The target is a helix-turn-helix DNA binding domain protein: MSRHNARHTDPATSHRAARANRASRQSHKRMMLAGFALFPVNGCTDAEAAESAGLMQPGVCWWHRASDLRDAGLIAWKTRADGTRVTVRGPNGVRVGVSVITDAGRDAVRGAA

The starting design is a 73-residue minibinder: MEEEEEREELIERARREFSKYGDPEDEKEFKKRLKRVLNSPNKPESLDDLELALQAIIAYFAFLEEAREERRR

Backbone model:
């Protein structure tokens, strides 16, 4: 293939979206945490946090990042007074849990700012 | 100071922080996120929650810049 060229040209304006897709898992966890911190009283779903974080893109495993945040105690499943999990209906009709930022998560956001 | 004035001072501080340290290319996205927080049905009601949400907006752009730098490597 005589016209092979090792370089690719990306337009400057499209680079922002492409660069966000290549961000590390640590950066994605922090961005997801910031997404949950936007709504600290009522919380939001993992997908809502991902949308807020700009991570609703192919190849970005935002649901794993949300799970990592729960495992670290930075967000928690929202529960009712009887201990049952609060769920909401997602776009596809599937019920999904709601998470709320914890005090540890709030401290982590404030430490980064 | 009245609570409304304190809320406006917090919001203005976040605008100044972005103007001083933020990437000018991100100004539209910053304004969009600020408007979304302030007009949401889930909007922060206390000054402490408002300050957290504003800090989260600023932190988002810091984390985004980290992601941009990692992509340049």
């Amino acid at each position: 293939m005589s016209r092979h060229n090792a370089r690719h040209t990306d337009p400057a304006t499209s680079h922002r979206a492409a660069r966000a897709n290549r961000a590390s898992r640590q950066s994605h966890k922090r961005m997801m945490l910031a997404g949950f911190a936007l709504f600290p009283v009522n919380g939001c779903t993992d997908a809502e946090a991902a949308e807020s974080a700009g991570l609703m893109q192919p190849g970005v495993c935002w649901w794993h990042r949300a799970s990592d945040l729960r495992d670290a105690g930075l967000i928690a499943w929202k529960t009712r007074a009887d201990g049952t999990r609060v769920t909401v209906r997602g776009p596809n009709g599937v019920r999904v849990g709601v998470s709320v930022i914890t005090d540890a998560g709030r401290d982590a956001v404030r430490g980064a700012a | 100071m009245e609570e409304e004035e304190e809320r406006e001072e917090l919001i203005e501080r976040a605008r100044r922080e972005f103007s001083k340290y933020g990437d000018p290319e991100d100004e539209k996205e910053f304004k969009k996120r600020l408007k979304r927080v302030l007009n949401s049905p889930n909007k922060p009601e206390s000054l402490d929650d408002l300050e957290l949400a504003l800090q989260a907006i600023i932190a988002y752009f810091a984390f985004l810049e980290e992601a941009r730098e990692e992509r340049r490597r």

The site on the target takes in a helical stretch from A20 to L38, the loop F39 to V41, helical S52 and A53, strand residue I101 and the C-terminal region from R106 to A113. All structures and binding changes here are computed, not measured. The starting design has no reliably predicted position on the target. Each round mutates the reference, meaning the best design so far, and is compared with it.

Round 1 introduces K32R+A62N, and the variant is a better predicted binder. The binder now settles into a defined pose, where N62 on its helix 3 hydrogen bonds to the backbone of target A112, something an alanine side chain cannot do. R32, on helix 2, has no lasting contact with the target. The new bond is a plausible source of the gain, though neither mutation is tested alone. Both enter the reference.

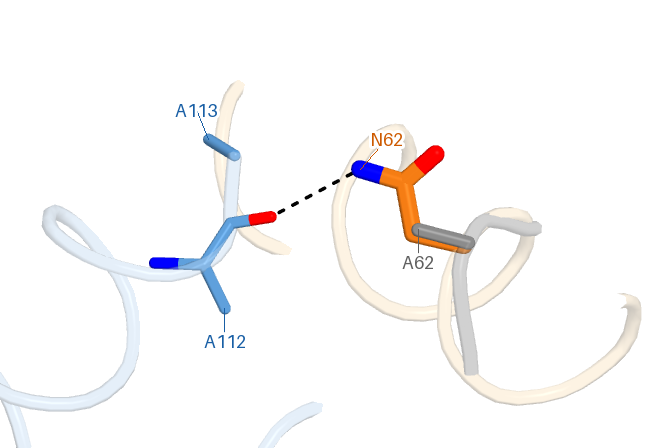
A62N near target A112 and A113, with the old side chain gray, the new one orange and target residues blue. The close-ups each come from a single predicted structure, whose polar contacts are dashed; only those that persist from model to model count as bonds in the text.

In round 2, I58V+L64Q gives a poorer predicted binder. Both positions are on helix 3, where I58 rests against target A113 and L64 grazes target M31. Valine shortens the first side chain, and glutamine puts a polar amide beside a methionine. Either could weaken a nonpolar contact, and the variant has no dependable pose to tell them apart.

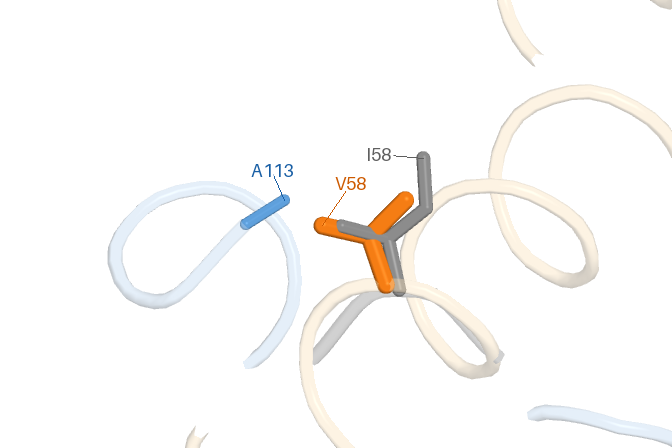
I58V beside target A113.

Round 3 tries E66K+E70R, which makes a poorer predicted binder. Toward the end of helix 3, E66 forms a salt bridge with target R30 and E70 lies against target A23. With both charges reversed, the binder's placement becomes uncertain. A lysine facing R30 would turn attraction into repulsion, a likely explanation, but E70R may contribute too.

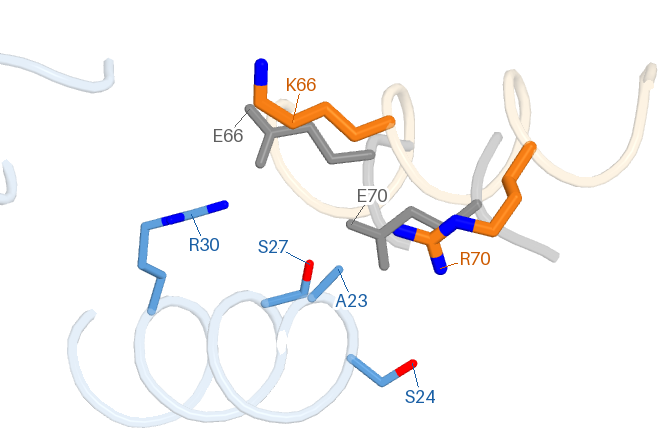
E66K and E70R laid onto the earlier pose, with target A23, S24, S27 and R30.

With A59G+Y60F in round 4, the design is a poorer predicted binder. On helix 3, binder A59 meets target A112 and binder Y60 meets target A53; the variant has no clear docking position. Glycine removes a methyl group and tends to destabilize helices, while phenylalanine keeps the ring but drops the hydroxyl. The loss cannot be assigned to one of them.

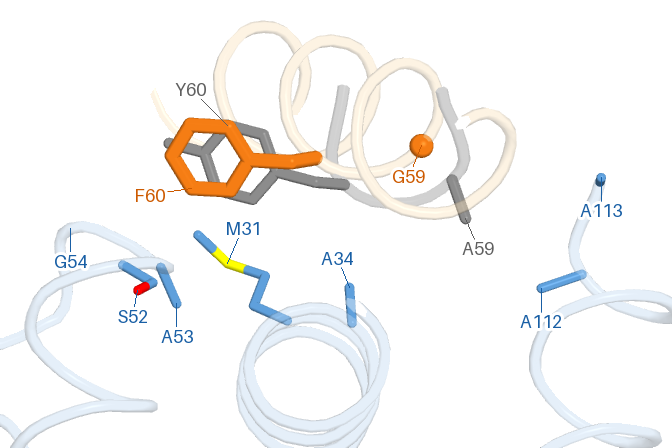
A59G and Y60F among target M31, A34, A53, A112 and A113.

The round 5 variant, L52E, is a poorer predicted binder. L52 on helix 3 nestles among target P40, R106, V109 and R110, and with glutamate there the pose is no longer well defined. Two nearby arginines might seem to invite an acid. The result suggests that this spot instead suits a hydrophobic group, which can lie against proline, valine and the aliphatic stems of the arginines.

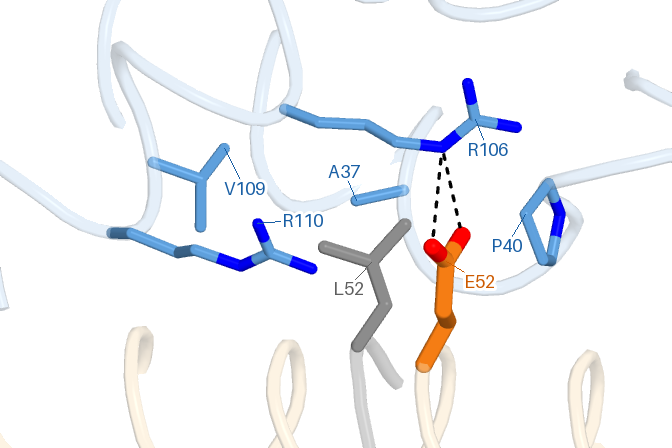
L52E surrounded by target A37, P40, R106, V109 and R110.

Round 6 tests I58F alone and yields a poorer predicted binder. The isoleucine contacts target A113, the last residue of the chain, whereas the phenylalanine variant cannot be placed with confidence. Extra hydrophobic bulk does not help here, perhaps because a rigid ring fits poorly against so small a partner. Neither replacement tried for I58 appears in an improved design.

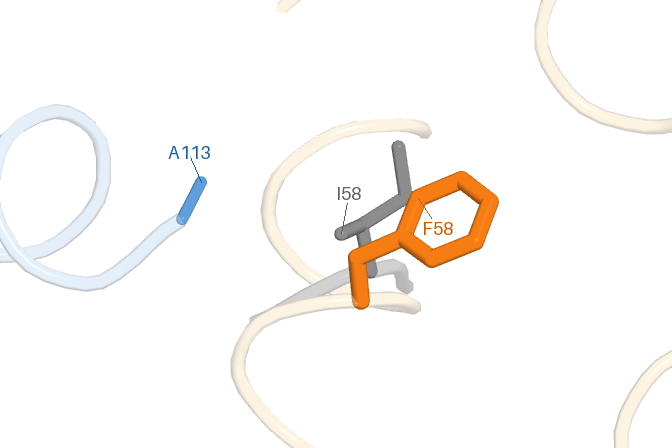
I58F next to target A113.

In round 7, E17M+F63Y is about as good a predicted binder as the reference. Position 17, on helix 1, stays out of steady contact with either side chain. F63, on helix 3, touches target R30, M31, A34 and A112, and tyrosine keeps all of these but A34. Elsewhere, binder D49 loses its salt bridge with target R106. The added hydroxyl finds no bonding partner on the target, and the pair is not kept.

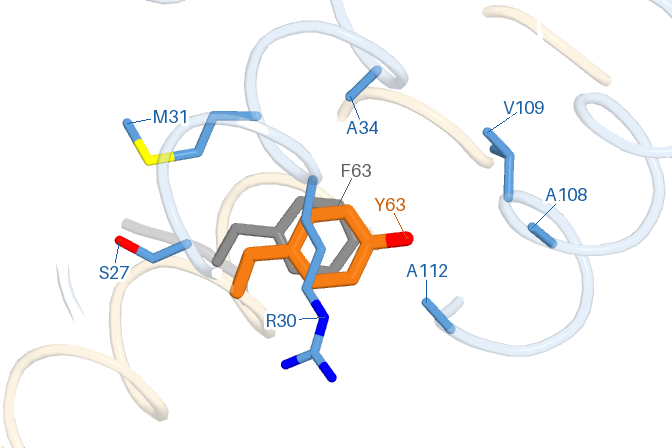
F63Y with target R30, M31, A34 and A112.

S40I, in round 8, produces a poorer predicted binder. Binder S40 sits in the loop between helices 2 and 3, against target F39. Isoleucine looks like a natural partner for an aromatic ring, yet the variant has no settled pose. The contacts do not explain this; a bulky, β-branched residue may not suit the shape of the loop.

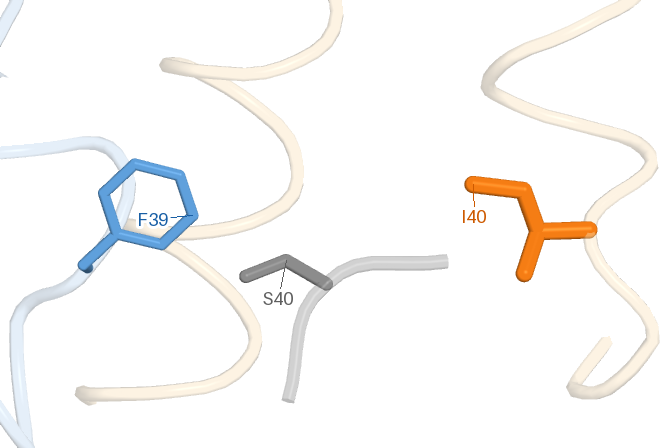
S40I laid onto the earlier pose, beside target F39.

Round 9 brings A53Q+A67L, and the design is a far better predicted binder. Both mutations lengthen alanines on helix 3. Binder A53 touches only target L38, while Q53 keeps that contact, reaches target P40 and hydrogen bonds to the L38 backbone. A67 only brushes target S27, while L67 lies against both S24 and S27.

Binder Q55 also gains a contact with target R110, although binder V37 and I57 lose target L38, and binder S40 loses target F39. The longer side chains probably fill gaps at two well-separated points along the helix, but their individual shares are unknown. Both are carried forward.

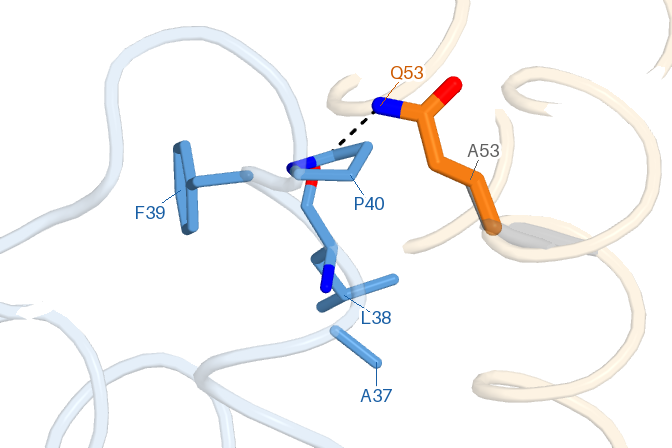
A53Q against target A37, L38, F39 and P40.

In round 10, R33M makes a better predicted binder. R33, on helix 2, hydrogen bonds to the backbone of target S52. Methionine gives up that bond and only lightly contacts target L38 and S52, while binder Y60 gains a hydrogen bond to the backbone of target A53. A flexible, uncharged side chain may let the neighboring tyrosine sit more favorably. M33 joins the reference.

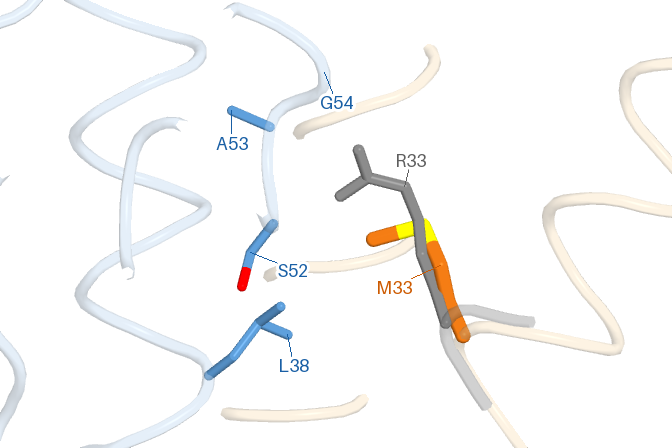
R33M near target L38, S52, A53 and G54.

Round 11 tries Y60M, a far poorer predicted binder. Y60 lies against target M31 and A53 and makes the backbone bond just gained. Methionine contacts target A34, L38 and A53, but cannot replace that bond. Binder L52 and L64 pick up target A37 and M31, respectively. However, binder D48 and Q55 lose their salt bridge and hydrogen bond to target R110, and binder N42 loses its hydrogen bond to target N42. Tyrosine's combination of a broad ring and a hydroxyl appears to matter, and the new nonpolar contacts do not compensate.

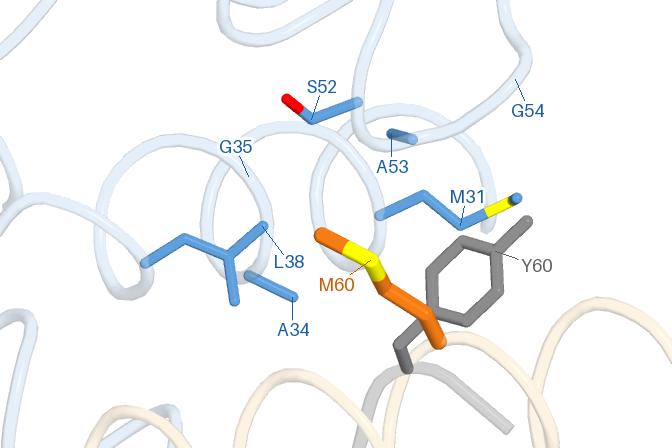
Y60M among target M31, A34, L38 and A53.

With M33Y in round 12, the result is a far poorer predicted binder. In place of methionine's light contacts, tyrosine hydrogen bonds to the backbone of target S52, as arginine did. Meanwhile binder Q55 loses its hydrogen bond to target R110, and binder F63 loses contact with target A34. Both residues that bond to S52 from this position fare worse than methionine, which suggests that accommodating them costs more than the bond returns.

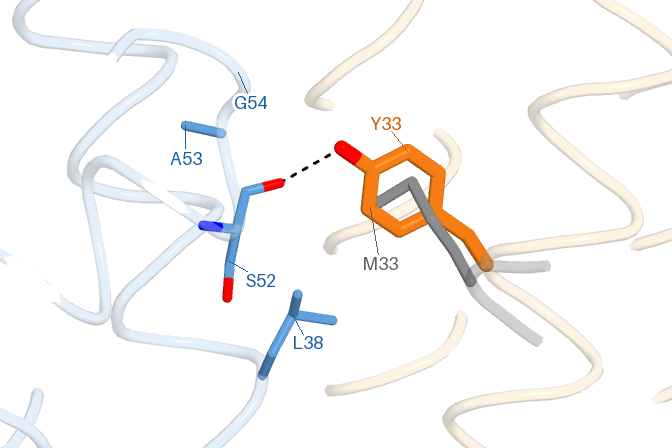
M33Y near target L38, S52, A53 and G54.

Round 13 makes F63A, and the variant is a better predicted binder. Of phenylalanine's contacts with target R30, M31, A34 and A112, alanine retains only R30. Binder L52 now reaches target A37 and binder A59 reaches target A113, though the bond between the two N42 residues and the salt bridge from binder D48 to target R110 disappear. Removing the ring may let helix 3 seat more snugly, which would also fit the lack of gain with tyrosine in round 7. A63 is kept.

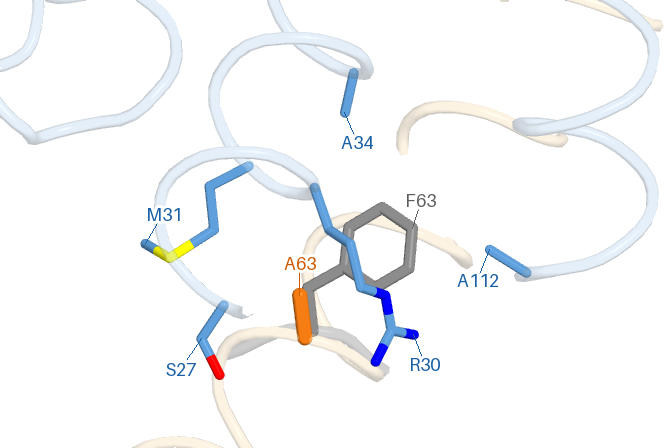
F63A facing target R30, M31, A34 and A112.

In round 14, E6K+E70A is neither a better nor a poorer predicted binder. Position 6, on helix 1, makes no consistent target contact before or after. E70's contact with target A23 gives way to faint contacts from alanine to target A20 and A23, and binder N42 loses touch with target F39. This edge of the interface seems not to need an acid, hinting that E66K mattered more in round 3. The reference is unchanged.

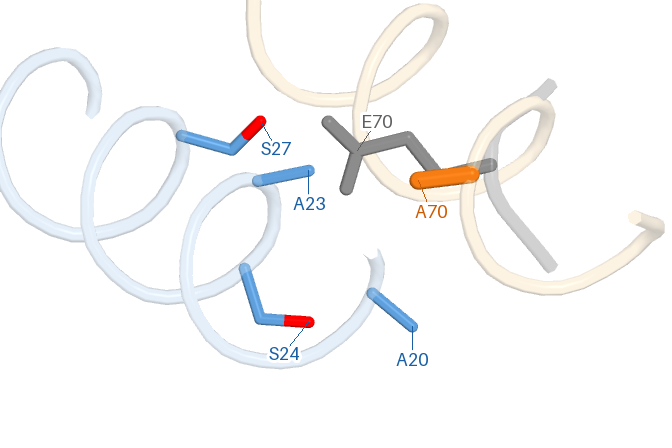
E70A near target A20, A23, S24 and S27.

The round 15 pair, A56L+N62Y, gives a far poorer predicted binder. Binder A56, on helix 3, fits against target A34 and A37, and N62 bonds to the backbone of target A112. The variant has no trustworthy pose. Leucine may be too large for the close approach at 56, and tyrosine is unlikely to reproduce asparagine's short bond; either could be responsible.

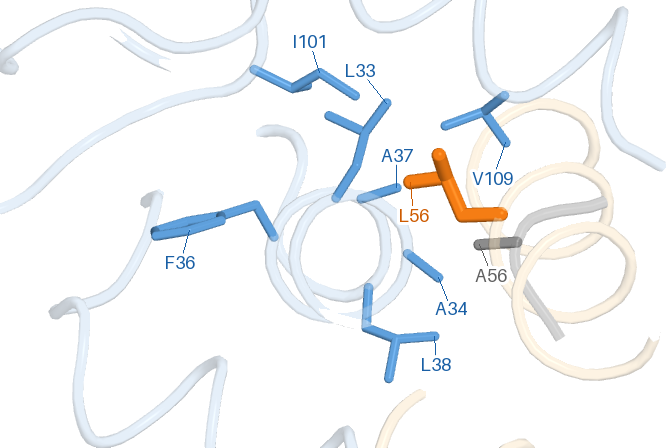
A56L laid onto the earlier pose, with target A34, A37, L38 and V109.

N42P, in round 16, is an equally good predicted binder, or close to it. In the binder's loop, N42 leans on target F39, whereas proline just skims target N42. The loop apparently tolerates a more rigid residue here, and the F39 contact looks dispensable. The mutation is not adopted.

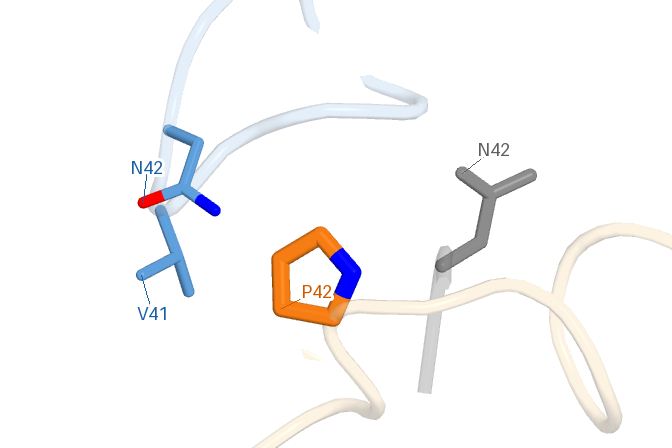
N42P with the old binder laid onto the new pose, near target V41 and N42.

Round 17 tests D26A and gives a poorer predicted binder. Position 26, on helix 2, has no persistent target contact as either residue, although binder A59 loses its contact with target A113. Direct contacts offer no explanation. The aspartate may help stabilize the binder's own fold or contribute to longer-range attraction. D26 stays.

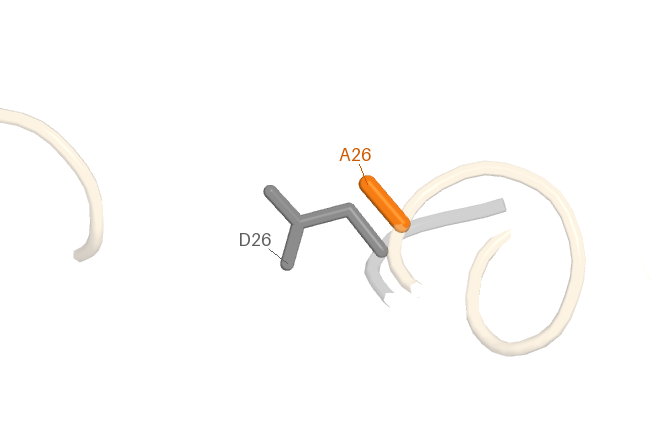
D26A, with no target residue close enough to be drawn.

The best design is the round 13 variant, carrying K32R+R33M+A53Q+A62N+F63A+A67L. It is a far better predicted binder than the start and has a confidently modelled interface: MEEEEEREELIERARREFSKYGDPEDEKEFKRMLKRVLNSPNKPESLDDLELQLQAIIAYFNALEELREERRR

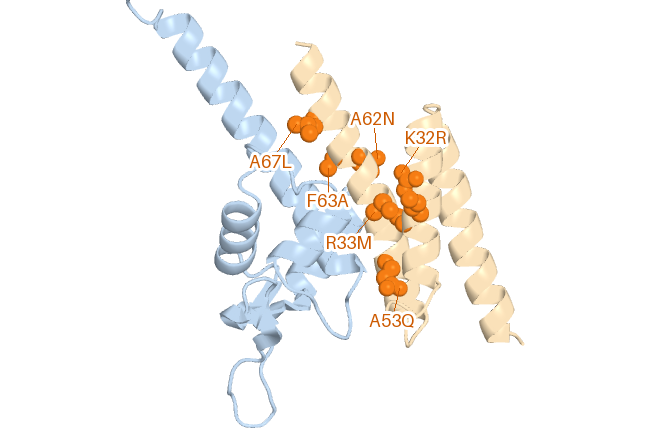
The final complex, with the target pale blue, the binder pale orange and side chains that differ from the start as orange spheres.

For this target, the predictions favor one long helix carrying most of the interface. At one end, hydrophobic L52 sits among target A37, P40, R106 and V109. Small residues line the middle, with alanine at 56 against target A34 and A37, at 59 against target A112 and A113, and at 63 against target R30. Aliphatic I58, L64 and L67 cover target A113, M31 and S24/S27, respectively.

Neutral polar side chains supply hydrogen bonds to the target's backbone: Q53 to L38, Y60 to A53 and N62 to A112. Acidic D49 and E66 pair with target R106 and R30. On helix 2, R36 bonds to target S52, and methionine is preferred at 33. Support is most direct for L52, I58, Y60, A63 and M33, where single mutations isolate the effect.

The predictions argue against an acid at 52, an aromatic ring at 33, 58 or 63, methionine at 60, isoleucine at 40 and alanine at 26. Paired mutations also counsel caution with a positive charge at 66 or added bulk at 56 and 62. Positions 6, 17, 42 and 70 appear more tolerant.